# Editing an antibody Fv against a nucleotidyltransferase domain protein

The target was a nucleotidyltransferase domain-containing protein from an Actinomycetes bacterium. Its site comprised a short loop, flanking helices and neighbouring strands.

Target sequence: MEIAFGPVPLLKAAFEHISGVEAAAIFGSWAHRTLGRPGAPPADIDVLVVGTPDPAQIYDACSRVGATLRRQVNPTILTSHEWNQRTPFLDEVRRGGLLAIAGNLDEDSKE

Starting antibody Fv: VH: QVQLQETGGGLVQPGASMKLSCKASGFTDDISLNYWVRQRPGQGLEWVAWIADDGDYKDYNDKVKGRATITRDTSSNTAYLQMSSLTSEDTAVYYCARLTAHEDYWGQGTTVTVSS VL: DIVLTQTPLTLPVSPGQRATISCRASQSNSSGEIDALQWYQQKPGQPPKLLVYWASNLASGVPARFSGSGSGTDFTLTIHPVEPEDFATYFCQQDLLEPLTFGGGTKLEIK

Modelled complex:
């Protein structure tokens, strides 16, 4: 019996009915642990959403997934133009690794 | 060790052009954006222009857009800032910097003075 | 543009005392659980030097008497105890989005 869902399948399902989502991924410590990097167990799930969705729909979806996982799901919503900017912060988000939820995030971590 | 060195400052006339250079040495070339930051006399810091190491990404502060060009020579690991139509508001110390989320490297600065 | 407003502009303190410097952002600097706000120190005739990144993390080699706190729009740099070498100008800086912006600075002066 399939009993548990991880954050990626749940967020994928929650976002698939929201218009304006061009891409989405988990970043930060959760992504790092899942990709095999050492560190403390993650408390929160940081989610990047790229596009022009209604923010209320994203926050509601993240709240529902968070209730199921008993963890905070913290969305960051950027337009495609904003995500294509280069700042030390955004470059670190890209370098740290992303777990894809939807779409394809343009990225310099092609290695 | 890791060093950044600016050159190209000096006294220039209003309406003239300048070209600043930032030579980098000792970097591992992970992910770096090359920034030009200026500081006008007695004032705070202002980002001017930036360029990625591969040259594919560059952008400018609105105050200089249209009269500034940032370029990079990967063979010499040097970034350049060229500006035209200089005014007294461009008088500043110009720093180059390479920044990550948790590390910073700065040159010592080069002074540009625009006087009539 | 994210505008950073620092207070006070000038802060007189005696060595050994506590200094508290505030930075307020015109919009939230939070992305997920991360606040993309830095603190820099600048002494006359020198370039800036990073002290704190992401609101509360000390940069390499920075003494433990420096600490950063805050989230969202309100951030604080604390120096305790103040040492003679700490008299300098301090800037907050954000790198969440372009353009990267700095606060106007706080000059820490000997009382």
């Amino acid at each position: 019996m399939e009993i548990a869902f991880g954050p990626v399948p749940l967020l994928k399902a929650a976002f698939e009915h929201i218009s304006g989502v061009e891409a989405a991924a988990i970043f930060g410590s959760w992504a790092h642990r899942t990709l095999g990097r050492p560190g403390a167990p993650p408390a929160d799930i940081d989610v990047l959403v790229v596009g022009t969705p209604d923010p209320a729909q994203i926050y509601d979806a993240c709240s529902r997934v968070g209730a199921t996982l008993r963890r905070q799901v913290n969305p960051t919503i950027l337009t495609s133009h904003e995500w294509n900017q280069r700042t030390p912060f955004l470059d670190e988000v890209r370098r740290g690794g992303l777990l894809a939820i939807a779409g394809n995030l343009d990225e310099d971590s092609k290695e | 060790q890791v060093q950044l060195q600016e050159t190209g400052g000096g006294l220039v006339q209003p309406g003239a052009s300048m070209k600043l250079s930032c030579k980098a040495s000792g970097f591992t070339d992970d992910i770096s954006l090359n920034y030009w930051v200026r500081q006008r006399p007695g004032q705070g810091l202002e980002w001017v222009a930036w360029i990625a190491d591969d040259g594919d990404y560059k952008d400018y502060n609105d105050k200089v857009k249209g009269r500034a060009t940032i370029t990079r020579d990967t063979s010499s690991n040097t970034a350049y800032l060229q500006m035209s139509s200089l005014t007294s508001e461009d008088t500043a110390v110009y720093y180059c910097a390479r920044l990550t989320a948790h590390e910073d490297y700065w040159g010592q600065g080069t002074t540009v003075t625009v006087s009539s | 543009d994210i505008v950073l407003t620092q207070t006070p502009l000038t802060l007189p303190v005696s060595p050994g005392q506590r200094a508290t410097i505030s930075c307020r952002a015109s919009q939230s600097n939070s992305s997920g659980e991360i606040d993309a706000l830095q603190w820099y120190q600048q002494k006359p005739g020198q370039p800036p030097k990073l002290l704190v990144y992401w609101a509360s993390n000390l940069a390499s080699g920075v003494p433990a008497r420096f600490s950063g706190s805050g989230s969202g729009t309100d951030f604080t740099l604390t120096i305790h105890p103040v040492e003679p070498e700490d008299f300098a100008t301090y800037f907050c800086q954000q790198d969440l989005l372009e353009p990267l912006t700095f606060g106007g600075g706080t000059k820490l002066e000997i009382k």

All structures and binding outcomes here were computed, not measured. Numbering runs sequentially along each chain, following no antibody scheme. Each variant was built on, and compared with, the best design so far.

## Heavy-chain Leu101, light-chain Pro97

Leucine in place of heavy-chain Ala101, with proline in place of light-chain Leu97, seemed to diminish predicted affinity sharply. Ala101 had packed against target Glu92, and Leu97 against target Glu82. No reliable pose emerged, leaving the cause open, though proline may have distorted light-chain CDR3. The starting design stayed.

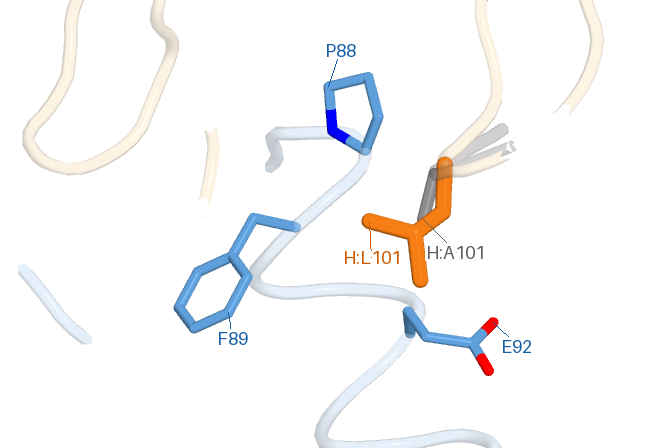
Heavy-chain Leu101 (orange) over the old alanine (gray), on the earlier pose, near target Pro88, Phe89 and Glu92 (blue). In every panel, a dashed line is a polar contact in that particular model; only those that persist from model to model count as bonds in the text.

## Light-chain Tyr31 and Trp96

Basically, tyrosine in place of light-chain Ser31 and tryptophan in place of light-chain Leu96 pushed predicted binding far downward. Both originals had touched target Phe89, and the serine had hydrogen-bonded to target Thr76. The complex became uncertain, perhaps because the rings crowded that space.

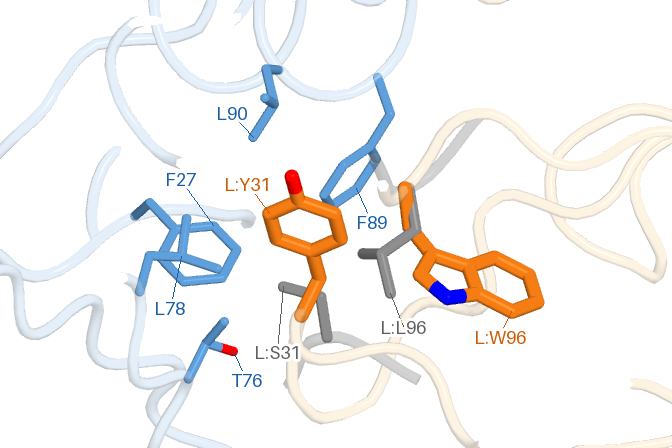
Light-chain Tyr31 and Trp96 on the earlier pose, near target Thr76 and Phe89.

## Heavy-chain Asp57, light-chain Thr98 and Gly100

With aspartate in place of heavy-chain Tyr57, threonine in place of light-chain Glu98 and glycine in place of light-chain Leu100, modelled binding suffered badly. Tyr57 and Glu98 had hydrogen-bonded to the backbone of target Arg86, while Leu100 had covered target Thr87 and Pro88. Shortening all three plausibly left that stretch unsupported; the Fv found no dependable placement.

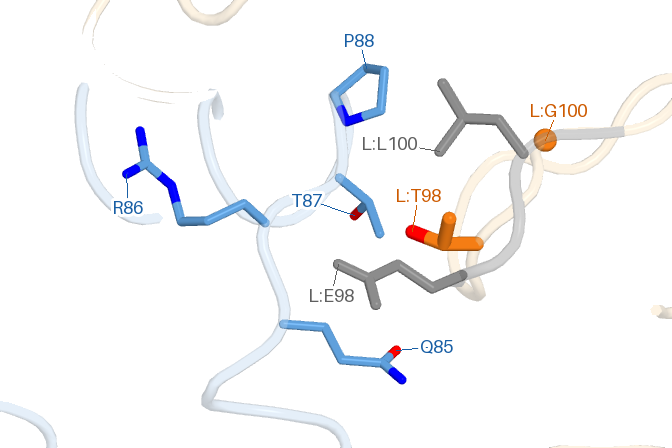
Light-chain Thr98 and Gly100 beside target Gln85 through Pro88.

## Light-chain Trp31, Ile54 and Thr98

In the light chain, tryptophan in place of Ser31, isoleucine in place of Trp54 and threonine in place of Glu98 were expected to weaken binding greatly. Trp54 had laid its broad ring against target Phe89 and Glu92, which isoleucine could hardly imitate. Without a trustworthy pose, the effects could not be separated.

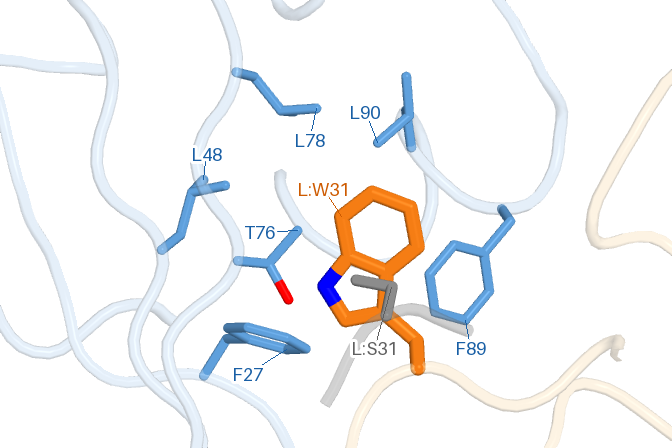
Light-chain Trp31 near target Phe27, Thr76 and Phe89.

## Heavy-chain Ser52, light-chain Asn95 and Arg97

On this prediction, serine in place of heavy-chain Ala52, asparagine in place of light-chain Asp95 and arginine in place of light-chain Leu97 made binding much weaker. Ala52 had only grazed target Arg86, whereas Asp95 had hydrogen-bonded with target Thr87 and Phe89. Arginine might have paired with target Glu82, but no credible complex formed.

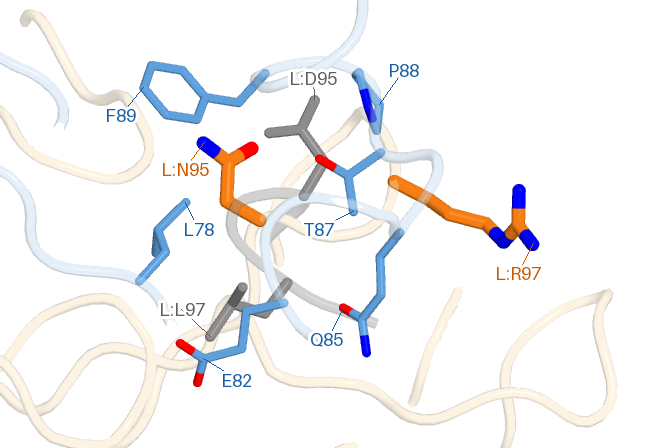
Light-chain Asn95 and Arg97 near target Glu82, Thr87 and Phe89.

## Light-chain Glu36 and Trp95

The edits were glutamate in place of light-chain Ala36 and tryptophan in place of light-chain Asp95. The predicted hold was far looser. Both originals had rested against target Phe89, where a buried charge or extra bulk probably fitted poorly. The pose was unresolved.

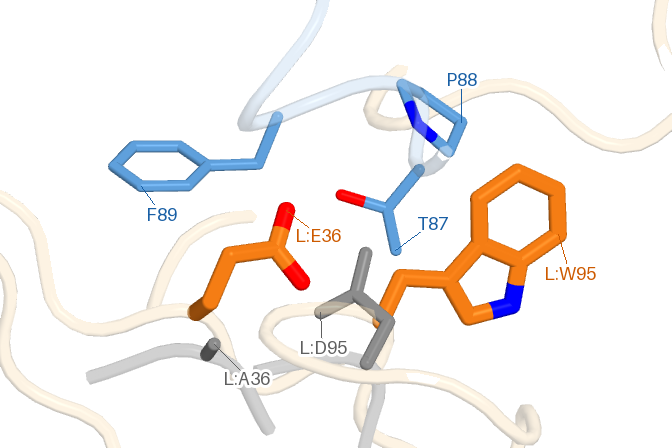
Light-chain Glu36 and Trp95 near target Thr87, Pro88 and Phe89.

## Heavy-chain Arg57, light-chain Val96

Arginine in place of heavy-chain Tyr57, with valine in place of light-chain Leu96, seemed to cut computed affinity steeply. The tyrosine had lain against target Gln85 and Arg86, where another positive charge might be repelled, and valine had less reach toward target Phe89. No firm pose supported either explanation.

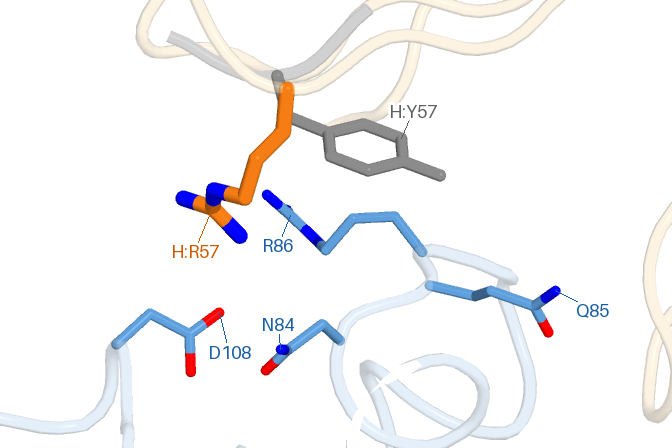
Heavy-chain Arg57 on the earlier pose, near target Gln85 and Arg86.

## Heavy-chain Ile33 and Pro57, light-chain Phe97

Isoleucine in place of heavy-chain Leu33, proline in place of heavy-chain Tyr57 and phenylalanine in place of light-chain Leu97 drove predicted binding well downward. Leu33 had packed against target Arg86 and Thr87, and proline could not supply the tyrosine's hydrogen bond. The binding arrangement became unclear.

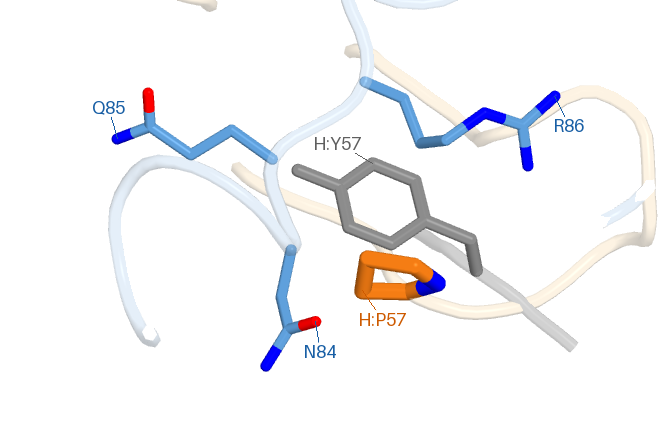
Heavy-chain Pro57 on the earlier pose, near target Asn84 through Arg86.

## Heavy-chain Tyr33 and Gly99

As for tyrosine in place of heavy-chain Leu33 and glycine in place of heavy-chain Leu99, modelled binding was essentially unaffected. The pose shifted, and Tyr33 hydrogen-bonded to target Asp91 and the Thr87 backbone, while position 99 lost its faint touch on target Pro88. Heavy-chain Asp54 gained a salt bridge with target Arg86, but light-chain Ser31 let go of target Thr76 and Phe89. Gains and losses apparently cancelled, and the starting design was retained.

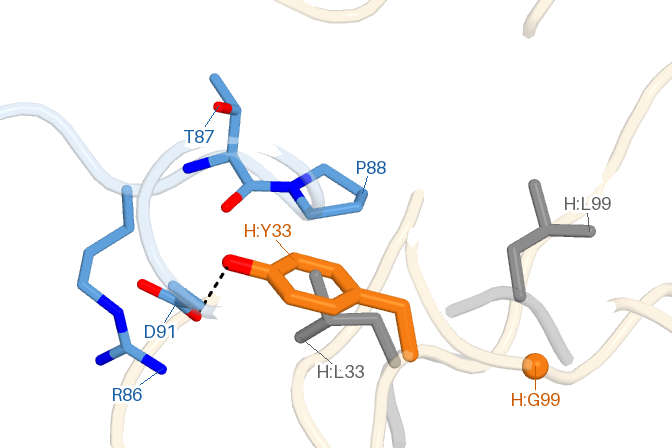
Heavy-chain Tyr33 and Gly99, with the old binder overlaid on the new pose, near target Thr87, Pro88 and Asp91.

## Light-chain Leu29, Asn95 and Gln97

In the light chain, leucine in place of Asn29, asparagine in place of Asp95 and glutamine in place of Leu97 were expected to weaken binding severely. Asn29 had made no lasting contact, so suspicion fell on the CDR3 pair, which had spanned target Glu82 to Phe89. No convincing pose emerged.

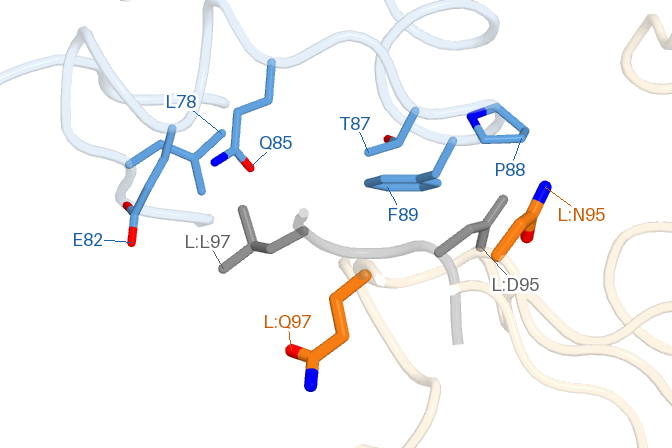
Light-chain Asn95 and Gln97 near target Glu82, Thr87 and Phe89.

## Heavy-chain Asp32, light-chain Tyr96

On this prediction, aspartate in place of heavy-chain Ser32 and tyrosine in place of light-chain Leu96 made binding stronger. The serine in heavy-chain CDR1 had lacked a steady partner, whereas aspartate formed a salt bridge with target Arg86. Tyrosine kept the contact with target Phe89, now between aromatic rings. Either could have helped, and both were carried forward.

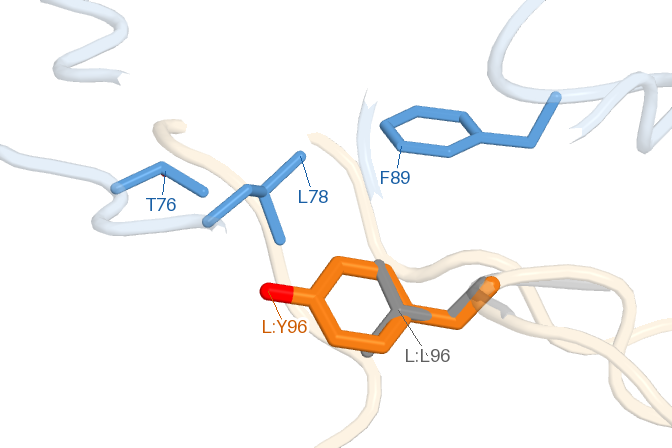
Light-chain Tyr96 beside target Thr76, Leu78 and Phe89.

## Heavy-chain Arg32, light-chain Arg96

The edits were arginine in place of both heavy-chain Asp32 and light-chain Tyr96. The computed hold was looser. The salt bridge to target Arg86 vanished, as did the hydrogen bond from heavy-chain Tyr57, and Arg96 merely brushed the largely nonpolar patch around target Phe89. New contacts from heavy-chain Ile31 and Leu33 apparently did not compensate, so Asp32 and Tyr96 stayed.

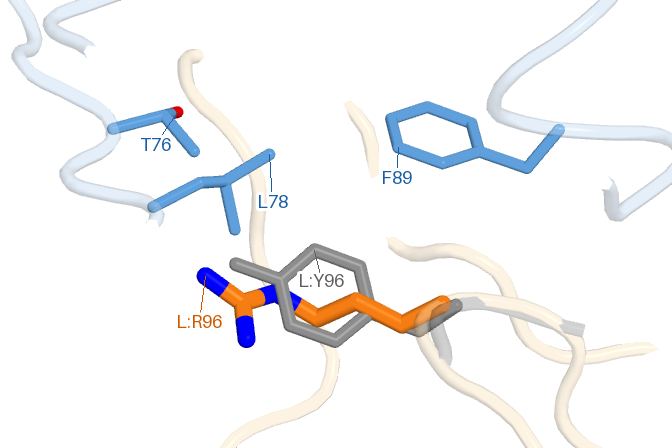
Light-chain Arg96 beside target Thr76, Leu78 and Phe89.

## Light-chain Leu54 and Val97

Leucine in place of light-chain Trp54, with valine in place of light-chain Leu97, seemed to diminish predicted affinity drastically. The smaller side chains presumably covered less of target Phe89, Glu92 and Glu82, although the pose was too uncertain to tell.

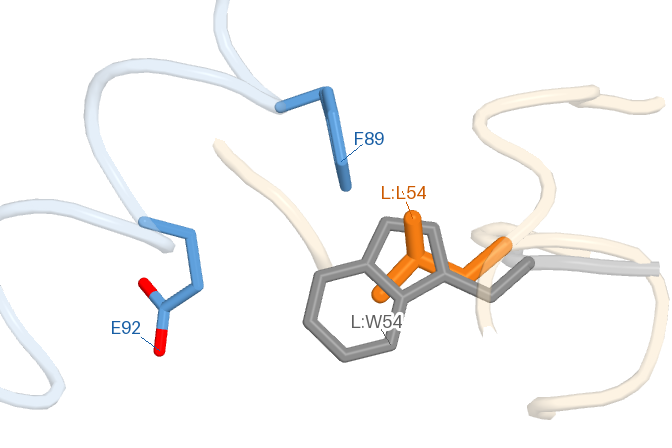
Light-chain Leu54 on the earlier pose, near target Phe89 and Glu92.

## Light-chain Arg31 and Ile98

Basically, arginine in place of light-chain Ser31 and isoleucine in place of light-chain Glu98 sent modelled binding far downward. The Fv docked differently, with Arg31 against target Ile77 and Ile98 against target Thr87. Losing the hydrogen bonds to target Thr76, Gln85 and Arg86 may have unmoored the original pose.

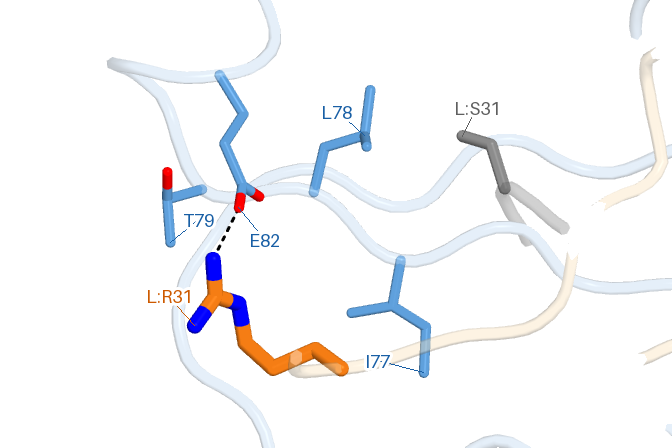
Light-chain Arg31, with the old binder overlaid on the new pose, near target Ile77 and Leu78.

## Heavy-chain Phe101, light-chain Leu29 and Glu35

With phenylalanine in place of heavy-chain Ala101, leucine in place of light-chain Asn29 and glutamate in place of light-chain Asp35, predicted binding improved. Phe101, in heavy-chain CDR3, kept the contact with target Glu92 and also reached target Pro88, whose ring suits aromatic partners. Neither light-chain position made steady contact before or after, but light-chain Glu33 stopped packing against the like-charged target Asp44. Either change in contacts might have helped, and all three edits were kept.

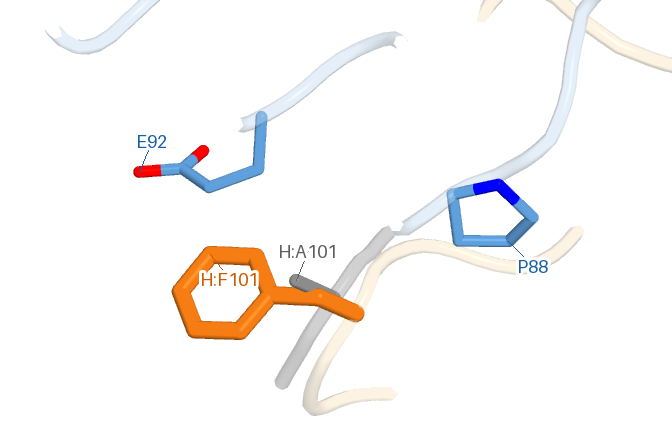
Heavy-chain Phe101 beside target Pro88 and Glu92.

## Light-chain Leu34, Ala95 and Asn97

In the light chain, leucine in place of Ile34, alanine in place of Asp95 and asparagine in place of Leu97 were expected to weaken binding heavily. Ile34 and Asp95 had both bordered target Phe89, and alanine offered no side-chain hydrogen bonding. The complex could not be modelled reliably, and the edits were dropped.

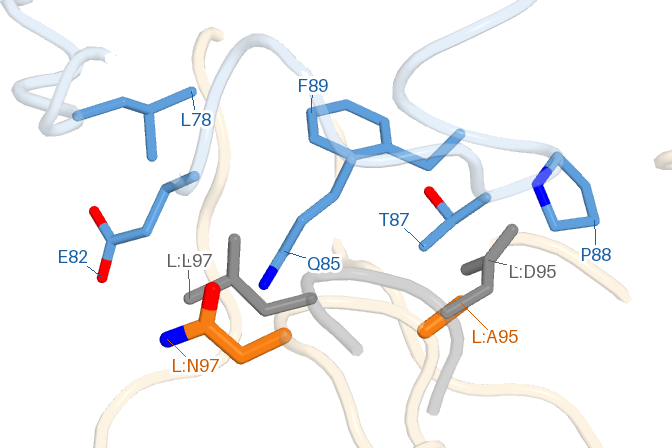
Light-chain Ala95 and Asn97 on the earlier pose, near target Glu82 and Phe89.

## Light-chain Asn95 and Asp98

On this prediction, asparagine in place of light-chain Asp95 and aspartate in place of light-chain Glu98 left binding about the same. Asn95 still hydrogen-bonded with target Thr87 and Phe89, through its backbone. The shorter Asp98 held target Gln85 but lost Arg86. Light-chain Tyr96 gained a backbone hydrogen bond to target Thr87, while light-chain Ala36 left target Phe89. This tolerance suggested that asparagine alone had not caused the earlier setbacks. The best design so far stood.

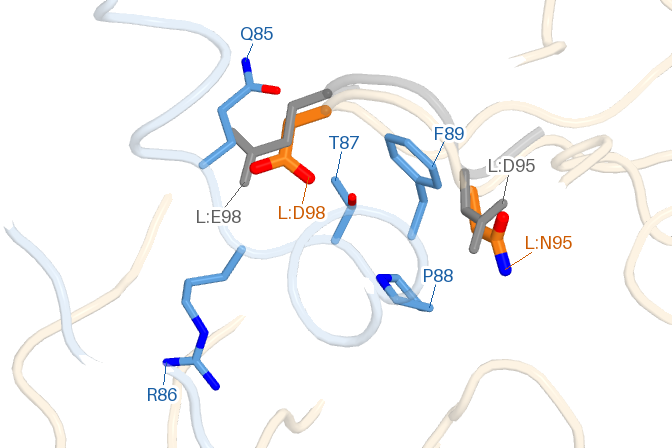
Light-chain Asn95 and Asp98 beside target Gln85 through Phe89.

## The resulting design

The best design overall carried heavy-chain Asp32 and Phe101 with light-chain Leu29, Glu35 and Tyr96. It was predicted to bind far better than the start, with a confidently modelled interface.

Final sequence: VH: QVQLQETGGGLVQPGASMKLSCKASGFTDDIDLNYWVRQRPGQGLEWVAWIADDGDYKDYNDKVKGRATITRDTSSNTAYLQMSSLTSEDTAVYYCARLTFHEDYWGQGTTVTVSS VL: DIVLTQTPLTLPVSPGQRATISCRASQSLSSGEIEALQWYQQKPGQPPKLLVYWASNLASGVPARFSGSGSGTDFTLTIHPVEPEDFATYFCQQDYLEPLTFGGGTKLEIK

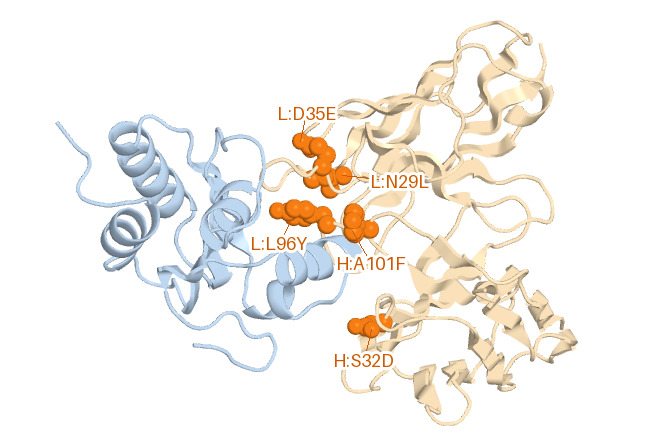
The final complex, with the target pale blue, the binder pale orange and changed side chains as orange spheres.

## What the target wants

The predictions favored enclosing target Phe89 with light-chain Ile34, Ala36, Trp54 and Tyr96, alongside a small polar Ser31 bonded to target Thr76. At target Arg86, they favored an acidic heavy-chain Asp32 and an aromatic heavy-chain Tyr57. Target Pro88 suited nonpolar cover from heavy-chain Phe101 and light-chain Leu100. Light-chain CDR3 followed target Gln85 through Phe89, accepting aspartate or asparagine at 95 and an acidic residue at 98, with Leu97 against target Glu82.

The predictions argued against bulk at light-chain 31, smaller residues at light-chain 54, arginine at heavy-chain 32 with light-chain 96, and replacing heavy-chain Tyr57 or light-chain Leu97. Because edits always came in groups, each preference remained an inference.